# A Minibinder Against an EfeO-Type Cupredoxin-Like Domain

An arginine stands on a loop of this bacterial EfeO-type cupredoxin-like domain-containing protein, at the edge of a site built largely from strands. Near it lie exposed backbone, acidic side chains and a patch of small hydrophobic residues. The binder is a helical miniprotein of 66 residues.

Target sequence: MRRLLLGAAVAAALLAACGGEEAPPAVGTPVTSATIRALPGLRFDQRQLTVAAGQAITVVLDNQEQGVPHNFTVWRDRTMQERIAGSDDCTGPCQEAVVVPPLPAGRYYFNCTIHPAEMRGDYIVR

Starting binder: GEKFSNEDDLIFYLLVKRFIRGEKISPSEKKQILKEIKKYLKKNPKMLSYFPPEYRKIILKEIAKL

Predicted structure:
């Protein structure tokens, strides 16, 4: 289907920090560690992570969806032909860590490999 | 602060768990995890004191190979 609803409701949380304004690009330092939560309904709480280039990045998966297995996996791109790093699977409530190796600046992809259609997003390295 | 130390303790625990018990993990991922564990231990060597001795032996042995 066309990308009519990809942007979901504009919650203005993290995704809308600088959107729609002609002012300078979003401010915000790329992080060197992050937590992403899996929530009831096969959802990540973030559709994008922005991380520092050239450093190893620790991502914690916090699976809050009781009774449902999830993981967090980073790929070169949406074709999922080149896996970069991923967490173990865990059935919520649980936590797992993954260390993503240093990457050049660019757009990468993350998902839950168990629920790839529902749980995915951009892993932005800059 | 103390909140910073608690978060570091959680991350360190998860990294050690991933290193020791992880599945579907490549050799290069495992090495990267070990490098991160080493960084935490340089800041606070006591982080290993709450792990069973067998885990401590494994981690220290592997760090020595870096």
């Amino acid at each position: 289907m066309r990308r009519l609803l990809l942007g979901a409701a504009v919650a203005a949380a993290l995704l809308a920090a600088c959107g729609g304004e002609e002012a300078p690009p979003a401010v915000g330092t790329p992080v060197t560690s992050a937590t992403i939560r899996a929530l009831p309904g096969l959802r990540f709480d973030q559709r994008q992570l922005t991380v520092a280039a050239g450093q190893a990045i620790t991502v914690v998966l916090d699976n809050q969806e009781q009774g449902v297995p999830h993981n967090f996996t980073v790929w070169r791109d949406r074709t999922m032909q080149e896996r970069i790093a991923g967490s173990d699977d865990c059935t919520g409530p649980c936590q797992e860590a993954v260390v993503v190796p240093p990457l050049p600046a660019g757009r990468y992809y993350f998902n839950c490999t168990i629920h790839p259609a529902e749980m995915r997003g951009d892993y932005i390295v800059r | 602060g103390e909140k910073f130390s608690n978060e570091d303790d959680l991350i360190f625990y998860l990294l050690v768990k991933r290193f020791i018990r992880g599945e579907k993990i490549s050799p290069s991922e495992k090495k990267q995890i070990l490098k991160e564990i080493k960084k935490y231990l340089k800041k606070n060597p006591k982080m290993l004191s709450y792990f069973p001795p067998e885990y401590r032996k494994i981690i220290l042995k592997e760090i020595a190979k870096l």

All structures and outcomes here are computed, so every statement about binding is a prediction from a modelled interface. Each variant is compared with the baseline, the best design up to that point.

## The arginine and its neighbouring loop

The first substitution is E29→D, in the binder's second helix. E29 forms a salt bridge with the target's arginine, R83, rests against A85 and hydrogen-bonds to the backbone of G86. With E29→D, the modelled complex seems more loosely bound. D29 makes no lasting contact, the binder shifts, and its K17 loses a salt bridge to target E96. Aspartate keeps the charge but is one methylene shorter, probably too short to reach.

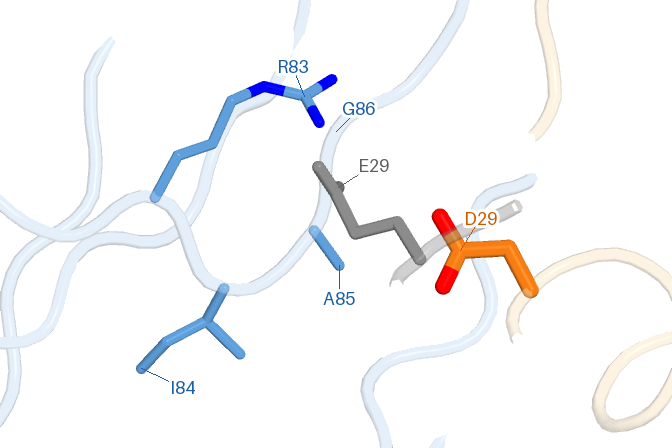
E29→D near target R83, A85 and G86, with the old side chain gray, the new one orange and target residues blue. Only one of the repeated predictions is pictured each time, with dashes for its possible hydrogen bonds; the text goes by what most predictions agree on, which may be fewer bonds.

The next variant combines R18→F, E23→D and Q32→R. R18, on the first helix, bonds to the target's G86 backbone, lies against S87 and pairs with D88, though it sits near the like charge of R83. The backbone of binder E23 bonds to D88, and Q32 leans on target P101. The complex is predicted to bind far less tightly than the baseline, and no reliable pose emerges. Phenylalanine cannot make arginine's side-chain hydrogen bonds, but any of the three substitutions could be responsible.

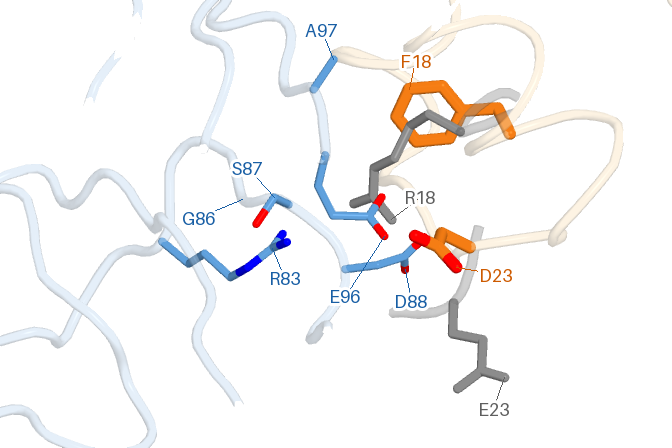
R18→F and E23→D laid onto the baseline pose, near target R83, G86, S87 and D88.

K24→G alters a binder loop residue whose backbone hydrogen-bonds to target R83. The short version: likely no change in binding. G24 only grazes R83, which suggests that neither that bond nor the lysine side chain contributes much.

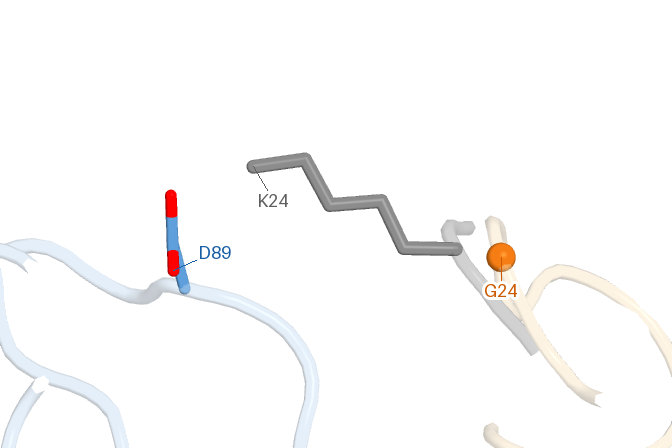
K24→G beside target D89.

## The first helix and the loop beyond it

I11→P replaces a first-helix residue that just brushes target T58 and V60. Put simply, it is predicted to make the binder hold far less tightly. P11 has no steady contact and the pose moves. Proline lacks the amide hydrogen a helix needs, so distortion is a likelier cause than the loss of so light a touch.

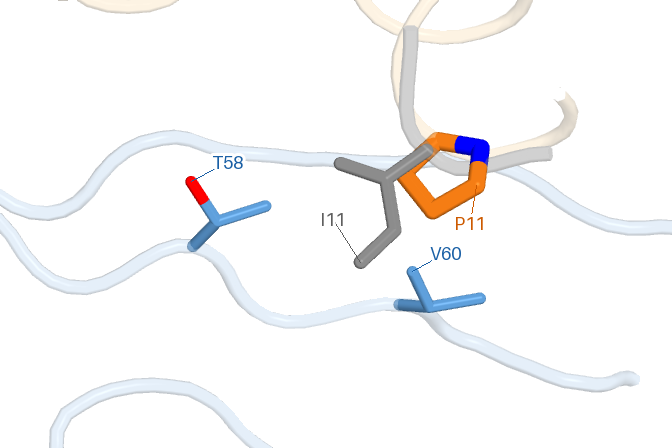
I11→P near target T58 and V60.

R18→W, R21→Q and K24→Y come together. R18 engages the target from G86 to D88, R21 skims D88, and K24 bonds through its backbone to R83. After these substitutions, the binder likely binds much more loosely, with no dependable placement on the target. A bulky aromatic at position 18 may again suit this polar loop poorly, although its effect is not isolated.

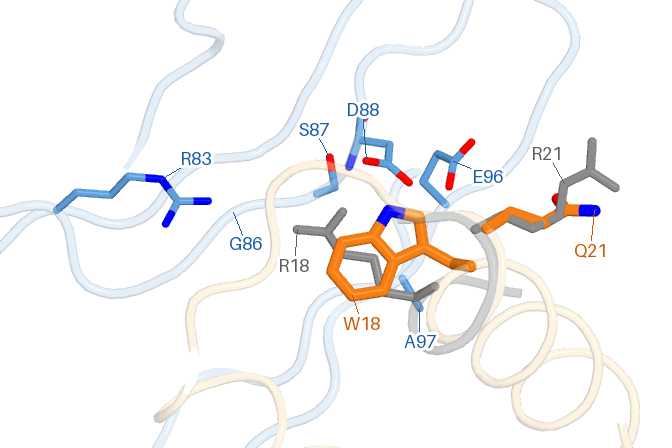
R18→W and R21→Q laid onto the baseline pose, near target R83, G86, S87 and D88.

L14→M changes the first-helix leucine that nestles against target V60, Q95, E96 and A97. The variant shows much poorer predicted binding. M14 touches the same residues, and binder L10 loses its contact with Q95, which hardly explains so large a drop. Flexible, unbranched methionine may fill the space less snugly.

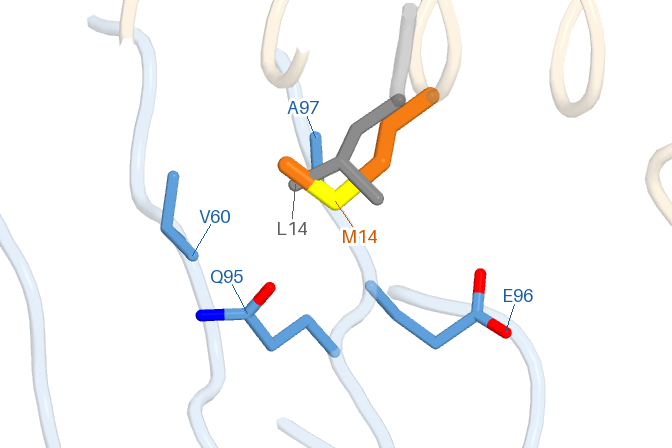
L14→M among target V60, Q95, E96 and A97.

G22→A adds a methyl group in the binder's loop, where glycine lies at the fringe of target D88. With it, the modelled complex seems just as tightly bound. A22 remains marginal, while D88 gains a hydrogen bond from the K24 backbone and loses some packing from R18. The loop apparently has room for the methyl but little use for it.

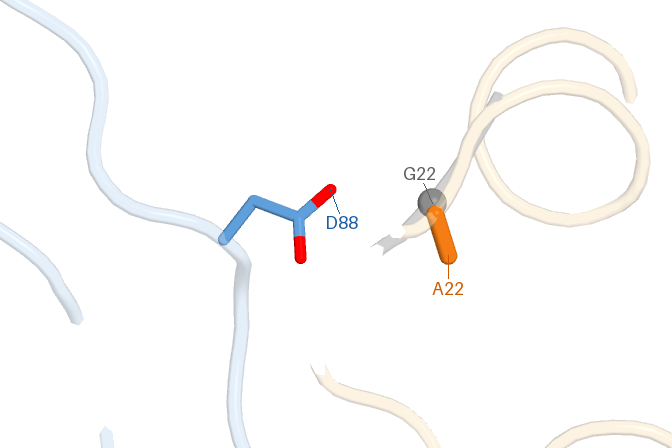
G22→A beside target D88.

## Across the strands

E36→R reverses a charge on the second helix, where glutamate rests on target V99. The complex is predicted to bind about as tightly as the baseline. R36 keeps V99 and reaches further, hydrogen-bonding to T58 and the A56 backbone. The pose shifts, however, and binder L14 and R18 lose their packing on E96 and S87. Gains and losses may cancel.

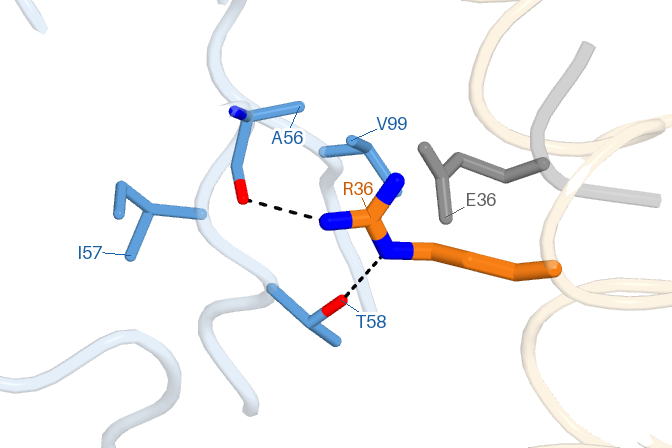
E36→R near target A56, T58 and V99.

L14→V shortens the side chain lying on target V60 and Q95 through A97. In brief: likely much worse binding. V14 keeps the latter stretch but misses V60, and valine is also less comfortable in a helix. Since methionine reaches V60 and fares badly too, leucine's overall shape probably matters more than that one contact.

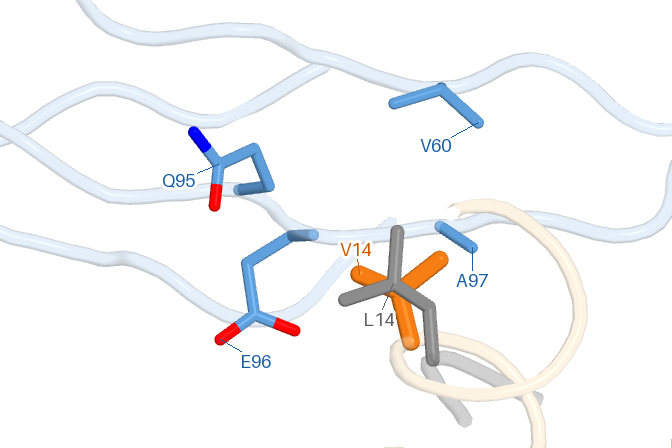
L14→V among target V60, Q95, E96 and A97.

L14→N, K17→Y and R18→K alter the first helix's binding face. L14 packs on the strands, K17 pairs with target E96 and bonds to the Q95 backbone, and R18 holds the loop around D88. Put simply, the trio is expected to weaken the binder's grip greatly. No trustworthy pose results. Losing both leucine's packing and lysine's salt bridge is a plausible cause, but the individual effects cannot be separated.

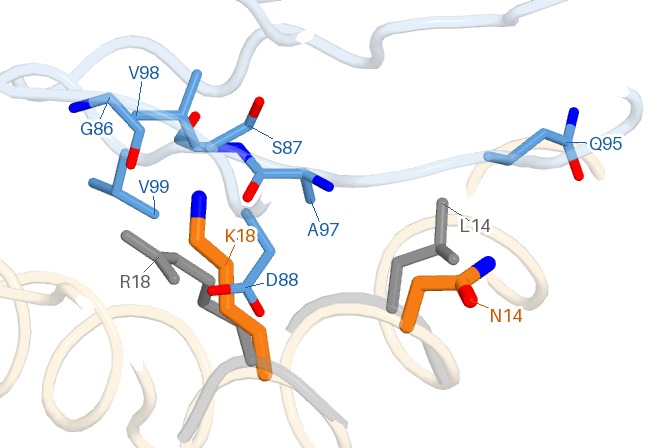
R18→K and L14→N laid onto the baseline pose, near target G86, S87, D88, Q95 and A97.

Another variant joins L10→M, R18→H and K38→A. L10 rests on target Q95, R18 bridges to D88 close to R83, and K38 makes no regular contact. After these substitutions, the binder likely binds as before. M10 scarcely meets Q95 and A38 stays clear, while binder L15 settles onto A97 and V99. H18 hydrogen-bonds to the G86 backbone and D88 and lies against S87. Histidine thus seems able to do much of arginine's work without putting a full positive charge beside R83.

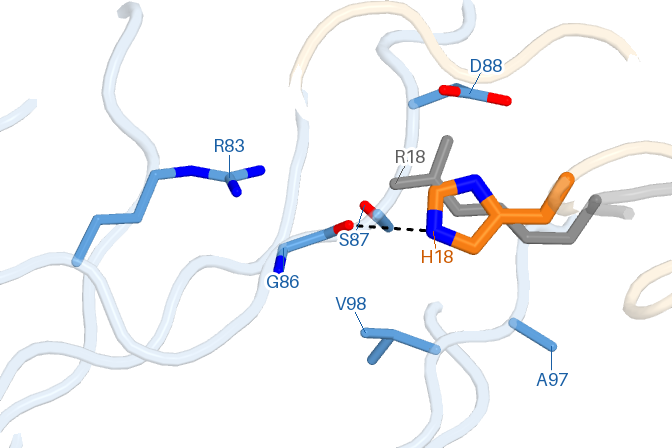
R18→H near target R83, G86, S87 and D88.

L14→E introduces an acid where leucine covers target V60 and Q95 through A97. The variant shows far poorer predicted binding and has no credible pose. A carboxylate here would probably be partly buried and close to the like charge of E96.

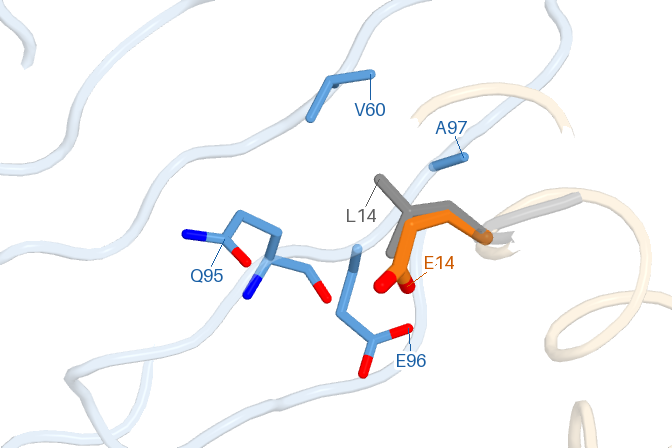
L14→E laid among target V60, Q95, E96 and A97.

## The second helix and the outer surface

I33→T places a smaller, more polar residue where isoleucine packs against target V99. With I33→T, the modelled complex seems more tightly bound, and this variant becomes the baseline. T33 still touches V99. Binder K24 gains packing and a backbone hydrogen bond with D88, and E36 reaches A56, while L14 and R18 give up some packing. The smaller side chain may let the helix seat better, though the contacts offer no clear explanation.

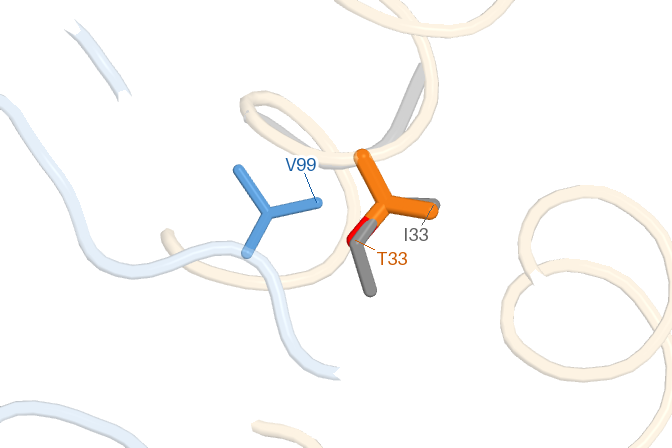
I33→T against target V99.

On this background come R18→H, Q32→A and E36→V. R18 still pairs with target D88 near R83, Q32 now lies across A56, V99 and P101, and E36 touches A56 and V99. The complex is predicted to bind more tightly than the baseline, and all three substitutions are carried forward. H18 bonds to G86 and D88, A32 sits on P101, and V36 meets V99. On the first helix, I11 gains V60 and L15 gains A97, while L14 trades V60 for E96, and L10 and K17 lose contacts with Q95. Less repulsion from R83 and a better match to the nonpolar patch may both help, but no single substitution can claim the gain.

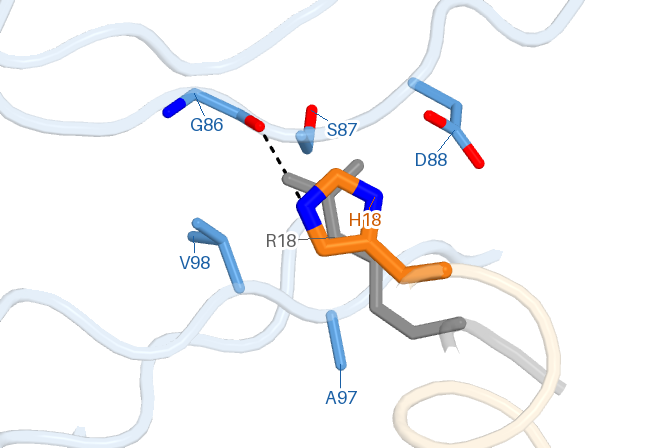
R18→H near target G86, S87 and D88.

V16→A, K35→E and P53→K fall in the binder's first, second and fourth helices, at positions with no sustained target contact. The short version: likely no change in binding. The new residues also stay off the target, which probably explains the tolerance, and binder S28 picks up a contact with P101.

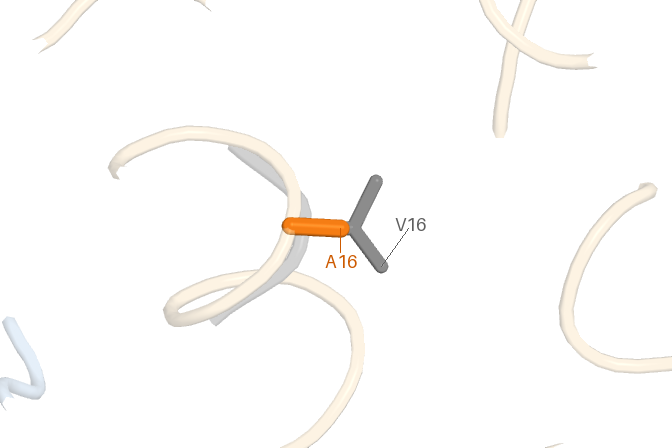
V16→A, with no target residue close enough to draw.

L10→Y, S28→N and A32→L each enlarge a side chain. L10 lightly touches target Q95, S28 skirts P101, and A32 sits against that proline. Put simply, the combination is predicted to make the binder hold far less tightly. It has no reliable pose. Crowding near P101 or Q95 is possible, but the cause is unresolved.

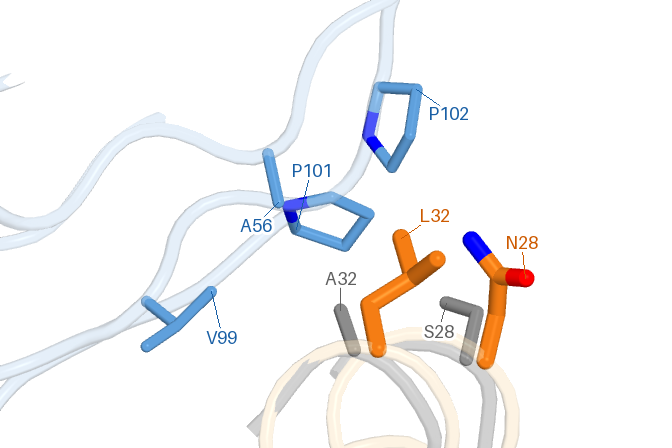
A32→L and S28→N laid onto the baseline pose, near target A56, V99, P101 and P102.

## The whole interface

The best design carries R18→H, Q32→A, I33→T and E36→V. It has a confidently modelled interface and is predicted to bind far better than the starting binder.

Final binder: GEKFSNEDDLIFYLLVKHFIRGEKISPSEKKATLKVIKKYLKKNPKMLSYFPPEYRKIILKEIAKL

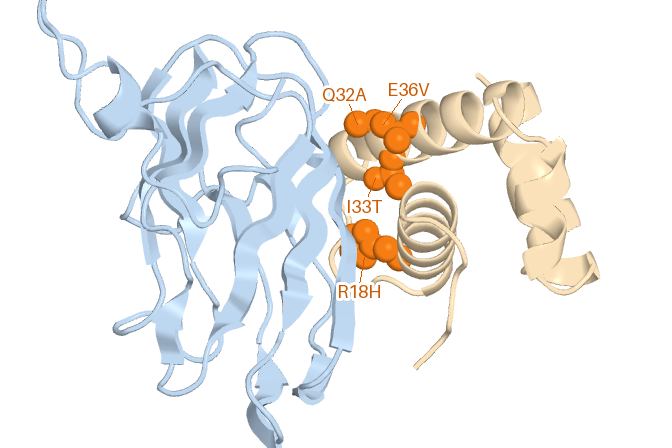
The final complex, with the target pale blue, the binder pale orange and the side chains that differ from the start as orange spheres.

The predictions favor leucine at binder position 14, lying on target Q95 through A97, flanked by hydrophobic I11 and L15 on the strands and by K17 paired with E96. At the target's polar loop, they favor a full-length glutamate at 29 to reach R83 and G86, and a hydrogen-bond donor at 18, histidine or arginine, to engage G86 and D88. Over V99 and P101, the preferred set is compact and uncharged: A32, T33 and V36.

They disfavor proline at 11, a shortened acid at 29, and methionine, valine or glutamate at 14. Large aromatics at 18 and extra bulk near P101 also warrant caution, although both appear only alongside other substitutions. The changes tried at loop positions 22 and 24 on their own, and those away from the interface, leave predicted binding about the same.